# Reading a nanobody interface through its side chains

Target, an integrase zinc-binding domain-containing protein from Rhizopus (possibly one domain of it): MMMPADLMTPAPEDRQKLLMDTHLEGHRGAQAIVTALHSDGIHWTKLKEDALEIIRSCPDCQKFNIAKHGYNCCRTVTDCS

Starting binder, a 124-residue nanobody: QVQLVESGGGLVQAGGSLRLSCAASRRIESFPYMAWFRQAPGKEREFVAKIRTSDGSTTYGDSVKGRFTISRDNAEYLVYLQMDSLKPEDTAVYYCAARLGARDYTRDRLYHYWGQGTQVTVSS

Modelled complex:
Amino acid sequence: MMMPADLMTPAPEDRQKLLMDTHLEGHRGAQAIVTALHSDGIHWTKLKEDALEIIRSCPDCQKFNIAKHGYNCCRTVTDCS
Amino acid sequence: QVQLVESGGGLVQAGGSLRLSCAASRRIESFPYMAWFRQAPGKEREFVAKIRTSDGSTTYGDSVKGRFTISRDNAEYLVYLQMDSLKPEDTAVYYCAARLGARDYTRDRLYHYWGQGTQVTVSS
Repeated sequence: MMMPADLMTPAPEDRQKLLMDTHLEGHRGAQAIVTALHSDGIHWTKLKEDALEIIRSCPDCQKFNIAKHGYNCCRTVTDCS
Repeated sequence: QVQLVESGGGLVQAGGSLRLSCAASRRIESFPYMAWFRQAPGKEREFVAKIRTSDGSTTYGDSVKGRFTISRDNAEYLVYLQMDSLKPEDTAVYYCAARLGARDYTRDRLYHYWGQGTQVTVSS
């Protein structure tokens, strides 16, 4: 629940790399991405919002969501909530 | 975009030495960890050495401990791998890698940026 005390904030130019690499390990949803980055000691303002945007822009997630739900909603992001 | 470029590879006789360099397109202290990995033909990529950029502490794979030394330059754009007492089993492509996370990992899939590699061949 609580974030580690020694959180680091990466440079803005590394954030997309971090989010995409973390997402592609099983196409994890936004909260799972946040949890994984927190367990690695990483945090920044709007981290969850940025994770949601990476998922919305992921081509594989777009295909899965459209085929399953008819709109862009990754199964693990919000469970369409 | 981050670029890592390795150099210094080549052919060397067993017992010899080589020094590899990794040139980064930005200061290495902006990456929590820098590391060297290697991959011999037909084998999985193997951890060789890493350096934590915040304090300079180093860790080595068991097969190279005592023979290889990772270091960095004062300008902090270069990471080196000094390889001494080379053996034929050290023959591999050597890769420079950077890790953006705060935790101390040695698995290659947890490193985020990679160079193209430099060939090291140790003849018997």

The site comprises the target's helical residues E13, D14, K17, L18, D21, A36, S39 and D40, and its loop residues D6, M8, E25, G41 and I42. The binder meets it mainly through CDR3, with help from CDR1. Numbering is sequential along each chain, not by an antibody scheme.

All structures and binding changes here are computed predictions, not observations. Each mutant is built on the reference, the best design so far, and compared with it.

## 1. Positions 102 and 111

What happens when CDR3 receives A102R and Y111F?

Result: The modelled interaction gets stronger, and this mutant becomes the reference. Binder R102 keeps alanine's backbone hydrogen bonds to target D40 and its packing on M8 and G41, adding packing on D40 and a hydrogen bond to the backbone of D6. Neither residue at binder position 111 makes steady contact. A long, positive side chain plausibly suits these acidic surroundings, though the two replacements are not separated.

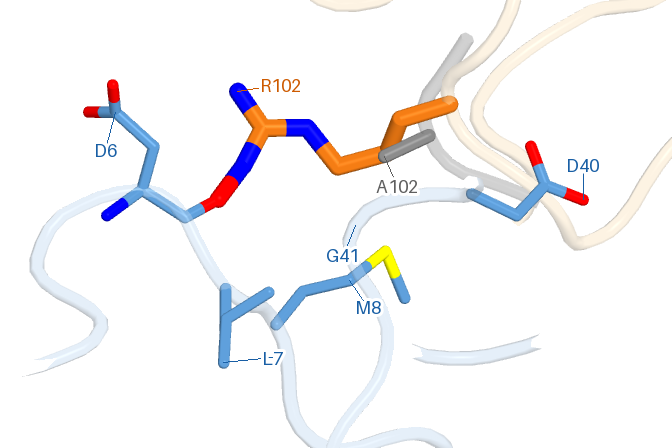
A102R near target D6, M8, D40 and G41, with the old side chain gray, the new one orange and target residues blue. Dashes in these pictures mark polar contacts in a single prediction; the text goes by what most predictions agree on, which may be fewer bonds.

## 2. Positions 99, 102 and 113

How does CDR3 respond to R99P, R102G and Y113D?

Result: The modelled interaction gets much weaker, with no reliable binding pose. The replacements remove binder R99's salt bridge to target D40, the reach of binder R102, and a tyrosine that touches target D14 and K17. Any of these losses could matter.

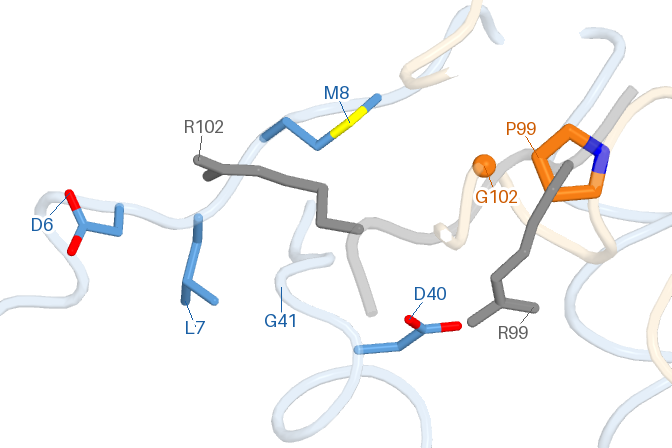
R102G and R99P laid onto the reference pose, near target D6, M8, D40 and G41.

## 3. Position 99

What does R99G do on its own?

Result: It greatly weakens the modelled interaction. The salt bridge to target D40 disappears, and binder R102 and R103 each lose a backbone hydrogen bond to that residue. R99 seems to help seat this stretch of CDR3, and glycine's flexibility may add to the cost.

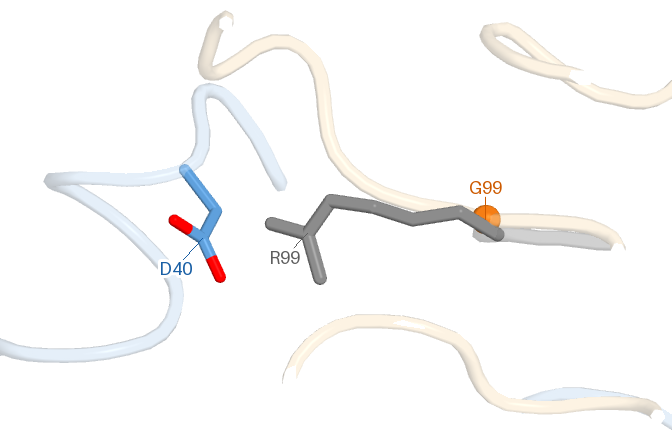
R99G beside target D40.

## 4. Positions 26, 100 and 101

What follows from R26N in CDR1, with L100W and G101Y in CDR3?

Result: A far weaker modelled interaction, without a dependable pose. In the reference, binder R26 forms salt bridges with target E13 and D14, binder L100 rests on target D14 and L18, and binder G101 grazes target D40 and I42. Lost charge and crowding by two large rings are both possible causes.

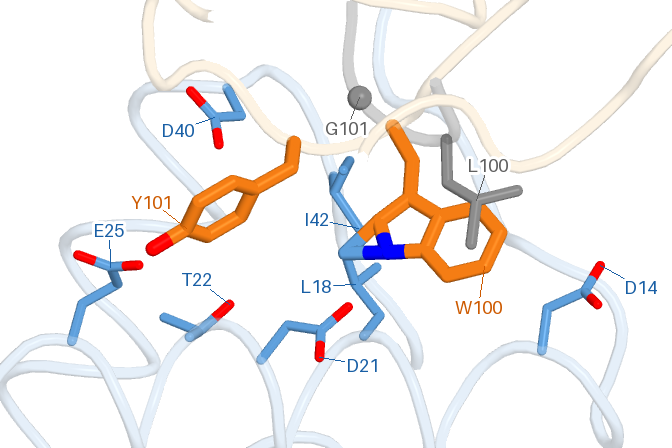
L100W and G101Y near target D14, L18, D40 and I42.

## 5. Position 110

Does L110K in CDR3 make a difference?

Result: The modelled interaction strengthens, making this the new reference. Leucine has no steady target contact, whereas lysine forms a salt bridge with target E25. That new charge pair is the likely source of the gain.

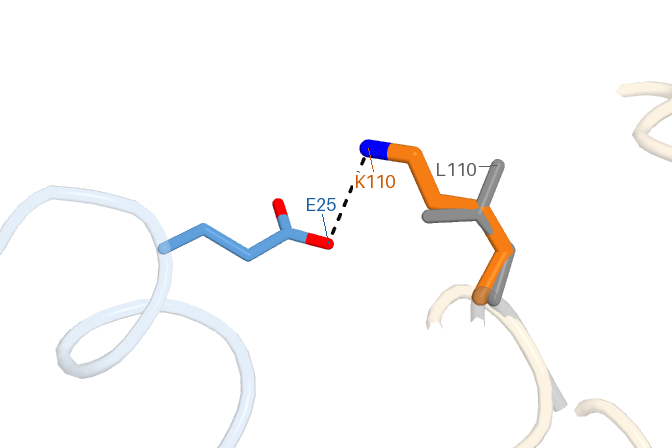
L110K beside target E25.

## 6. Position 100

What about a positive charge introduced by L100R?

Result: The modelled interaction becomes much weaker. Arginine forms a salt bridge with target D14 and packs on M8 and L18, but binder R102 loses target D6 and M8, and binder H112 stops packing on target K17. The long, charged side chain may fit this partly hydrophobic spot poorly and disturb its neighbours.

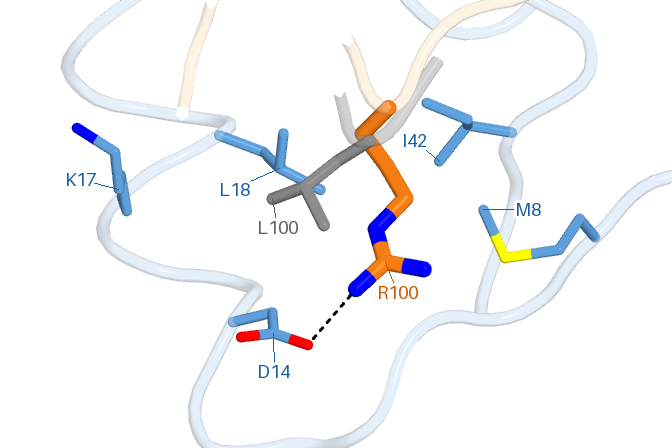
L100R among target M8, D14, K17, L18 and I42.

## 7. Positions 32 and 107

How do P32K in CDR1 and R107S in CDR3 fare?

Result: The modelled interaction is essentially unchanged, so the reference stays. Proline packs on target M8, which lysine only brushes, and binder position 107 has no steady contact either way. Binder R102 trades target D6 and M8 for packing on D40, suggesting that its side chain has more than one acceptable placement.

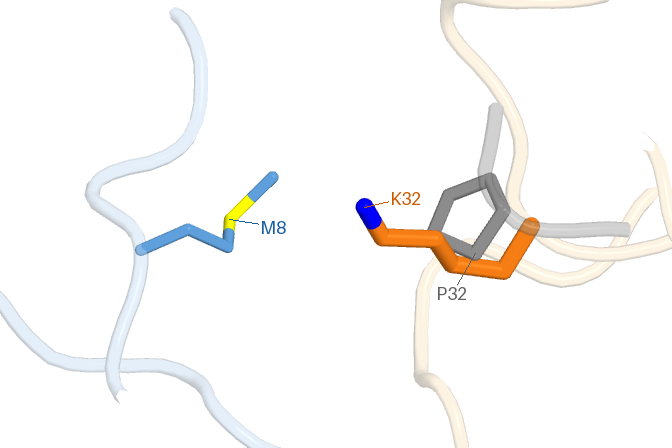
P32K beside target M8.

## 8. Positions 99 and 102

What is the effect of R99T with R102Y?

Result: The modelled interaction weakens. Binder Y102 packs on target M8, G41 and I42, but T99 cannot keep the salt bridge to target D40. Binder K110 leaves target E25 for D40, perhaps partly compensating. The pair removes two positive charges near an acidic residue, which may explain the decline.

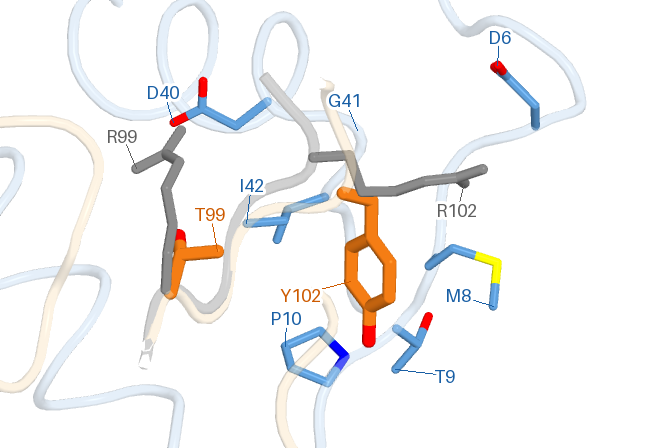
R102Y and R99T near target M8, D40, G41 and I42.

## 9. Positions 102, 110 and 111

Where do R102L, K110L and F111Y take the design?

Result: Toward a weaker modelled interaction. Binder L102 retains the backbone bonds to target D40 but loses the bond to D6. Binder L110 gives up the salt bridge to target E25, and position 111 still makes no steady contact. Undoing the earlier lysine gain probably accounts for part of the loss.

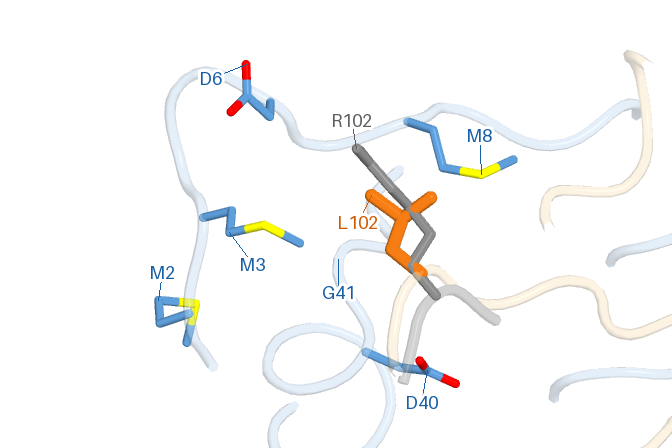
R102L near target D6, M8, D40 and G41.

## 10. Positions 31, 32 and 112

What comes of F31Y and P32K in CDR1, with H112N in CDR3?

Result: The modelled interaction gets stronger, and all three replacements enter the reference. Binder N112 keeps the backbone bond and packing with target K17, gives up L18, and hydrogen-bonds to D21, where histidine only packs. Binder Y31 has no steady contact, and K32 merely skims target M8.

Elsewhere, binder R103 gains a salt bridge to target D40 and a bond to the backbone of A36, while binder R102 shifts from target D6 and M8 onto D40. The new polar contacts could explain the gain, but no single replacement can be credited.

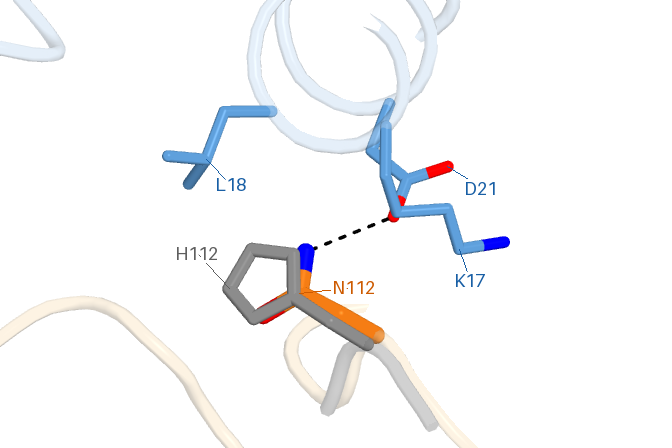
H112N beside target K17, L18 and D21.

## 11. Position 101

What does G101N do in CDR3?

Result: The modelled interaction is far weaker, and no trustworthy pose emerges. Glycine makes only slight contact with target D40 and I42, yet this single replacement is costly. There may be no room for a side chain, or the loop may need backbone angles that glycine adopts most easily.

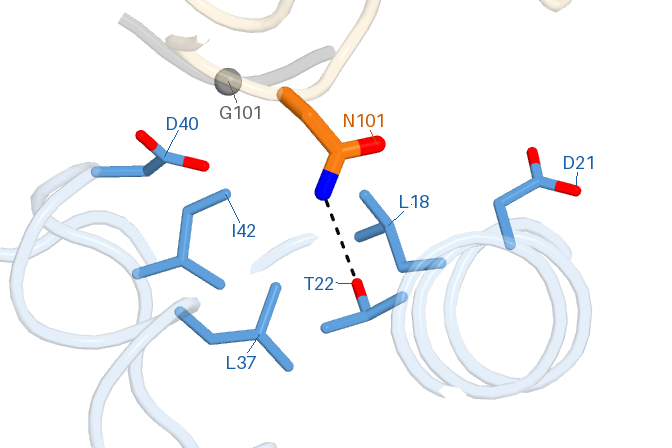
G101N near target L18, L37, D40 and I42.

## 12. Positions 100, 101 and 112

How does the combination of L100F, G101Q and N112D behave?

Result: It gives a much weaker modelled interaction and an uncertain pose. Both the leucine on target D14 and L18 and the neighbouring glycine become bulkier. Aspartate at binder position 112 might also repel target D21, the asparagine's hydrogen-bond partner. These effects cannot be separated here.

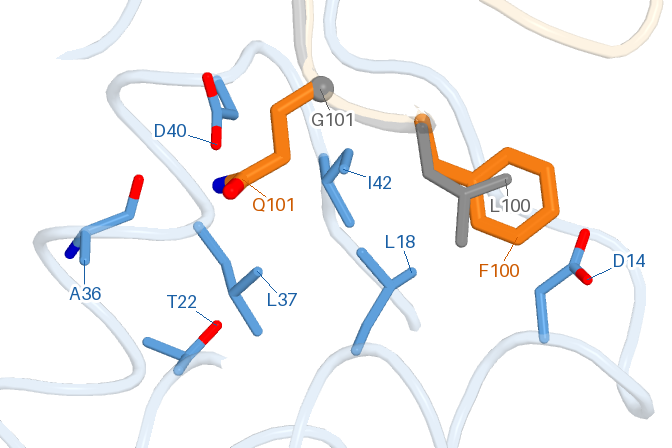
L100F and G101Q laid onto the reference pose, near target D14, L18, D40 and I42.

## 13. Position 113

What happens with Y113T, which swaps one hydroxyl-bearing side chain for another in CDR3?

Result: The modelled interaction weakens sharply. Tyrosine hydrogen-bonds to target D14 and packs on K17, while the shorter threonine holds neither. Binder R26 also loses its salt bridges to target E13 and D14, and binder N112 its backbone bond to target K17. The ring's reach appears to steady the binder along this helix.

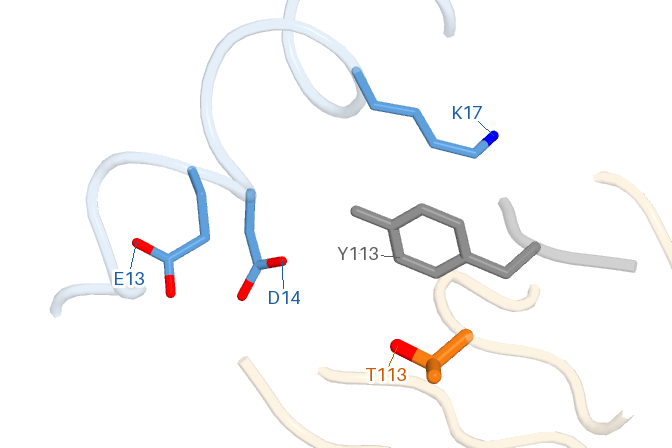
Y113T near target E13, D14 and K17.

## 14. Positions 32, 101 and 109

What do K32T in CDR1 and G101N and R109N in CDR3 bring?

Result: A much weaker modelled interaction, with no settled pose. In the reference, binder K32 and R109 only graze target M8 and E25, respectively. G101N alone has a similar effect, so little can be concluded about the other two replacements.

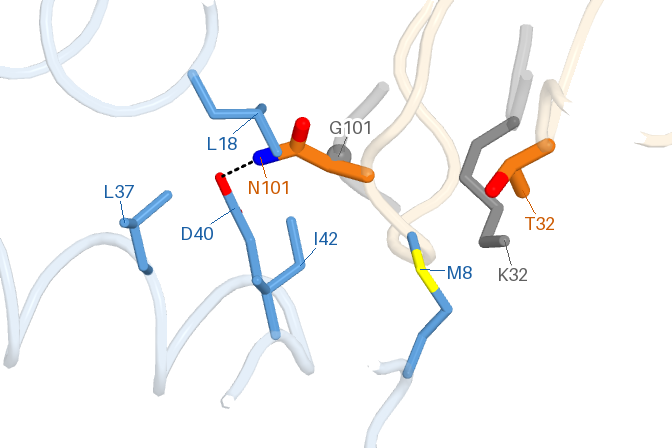
G101N and K32T near target M8, L18, D40 and I42.

## 15. Positions 100 and 113

How does the interface take L100M with Y113L?

Result: The modelled interaction gets far weaker. Binder M100 spreads beyond target D14 and L18 to M8, P10 and I42, but binder L113 holds neither target D14 nor K17. Losing the tyrosine may outweigh the wider packing, although methionine's own effect is unknown.

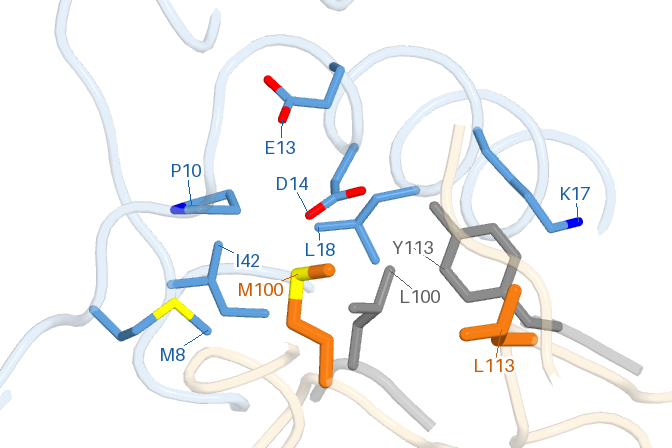
L100M and Y113L near target M8, P10, D14, K17, L18 and I42.

## 16. Positions 109 and 113

What about R109Y together with Y113I?

Result: The modelled interaction is greatly weakened, and the pose is unreliable. Binder R109 has only a marginal contact with target E25 to lose. Isoleucine lacks the ring and hydroxyl that meet target K17 and D14, making position 113 the likelier cause.

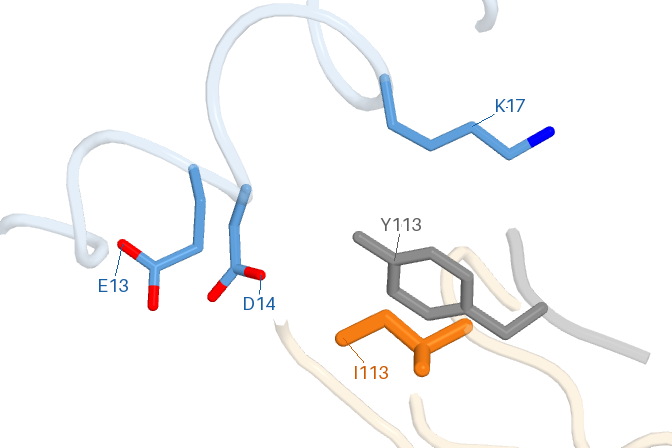
Y113I near target E13, D14 and K17.

## 17. Position 100

What does L100G do to CDR3?

Result: The modelled interaction becomes far weaker, leaving no convincing pose. Glycine has no side chain to pack on target D14 and L18, and it may loosen the loop. Since arginine also fares badly, leucine's moderate size and nonpolar character both seem to matter.

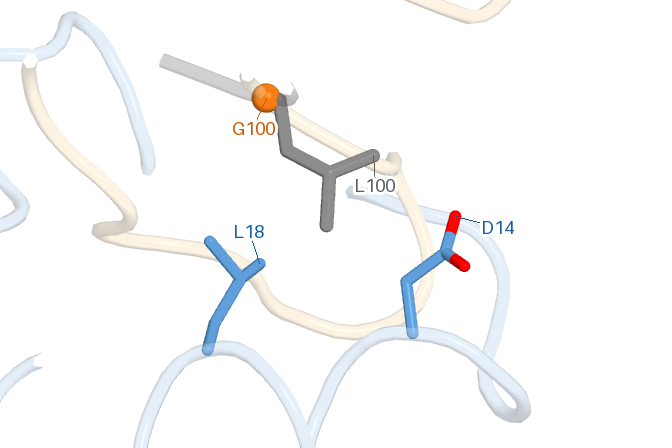
L100G laid onto the reference pose, beside target D14 and L18.

## 18. Position 102

What is the effect of R102Y by itself?

Result: The modelled interaction gets weaker. Tyrosine keeps backbone bonding to target D40 and packing on G41, and it adds M8. However, binder R103 loses its salt bridge to target D40 and its bond to A36, bonding to the backbone of S39 instead. Arginine may suit this acidic region better and help position its neighbour.

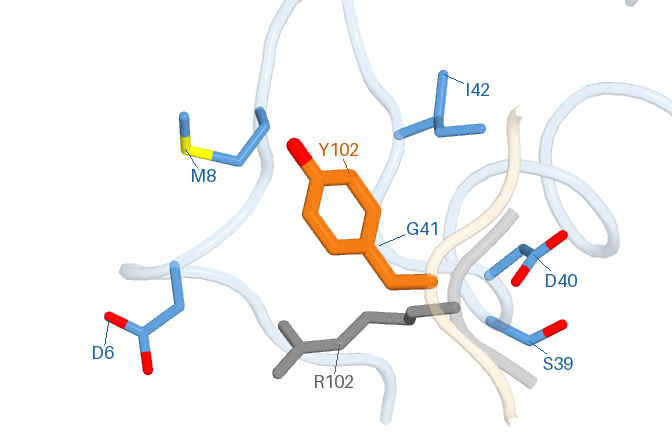
R102Y near target M8, S39, D40 and G41.

## The best design

Mutant 10 is the best overall, carrying F31Y, P32K, A102R, L110K, Y111F and H112N. Its modelled interaction is much stronger than that of the starting binder, and its interface is predicted with confidence.

Final sequence: QVQLVESGGGLVQAGGSLRLSCAASRRIESYKYMAWFRQAPGKEREFVAKIRTSDGSTTYGDSVKGRFTISRDNAEYLVYLQMDSLKPEDTAVYYCAARLGRRDYTRDRKFNYWGQGTQVTVSS

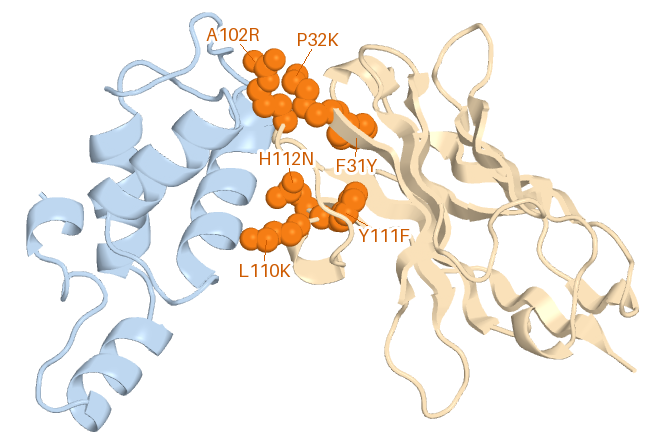
The whole final complex, with the target pale blue, the binder pale orange and side chains that differ from the start as orange spheres.

## What this target wants from a binder

The predictions favor positive side chains facing the target's acidic residues. Binder R99, R102 and R103 gather around target D40, combining salt bridges, packing and backbone bonds. Binder K110 pairs with target E25, and binder R26 with target E13 and D14, though R26 and R103 are never tested alone.

They also favor a particular fit: leucine at binder position 100 against target D14 and L18, glycine at 101, and tyrosine at 113 to span target D14 and K17. Asparagine at binder position 112 offers a polar partner for target D21, although its benefit is not isolated. Binder positions 31, 32, 107 and 111 make little direct contact and appear more tolerant.

The predictions argue against removing the arginines at binder positions 99 and 102, adding a side chain at 101, putting arginine or glycine at 100, or trading Y113 for a smaller residue. An extra salt bridge or wider packing does not ensure a stronger modelled interaction, especially when neighbouring contacts are lost.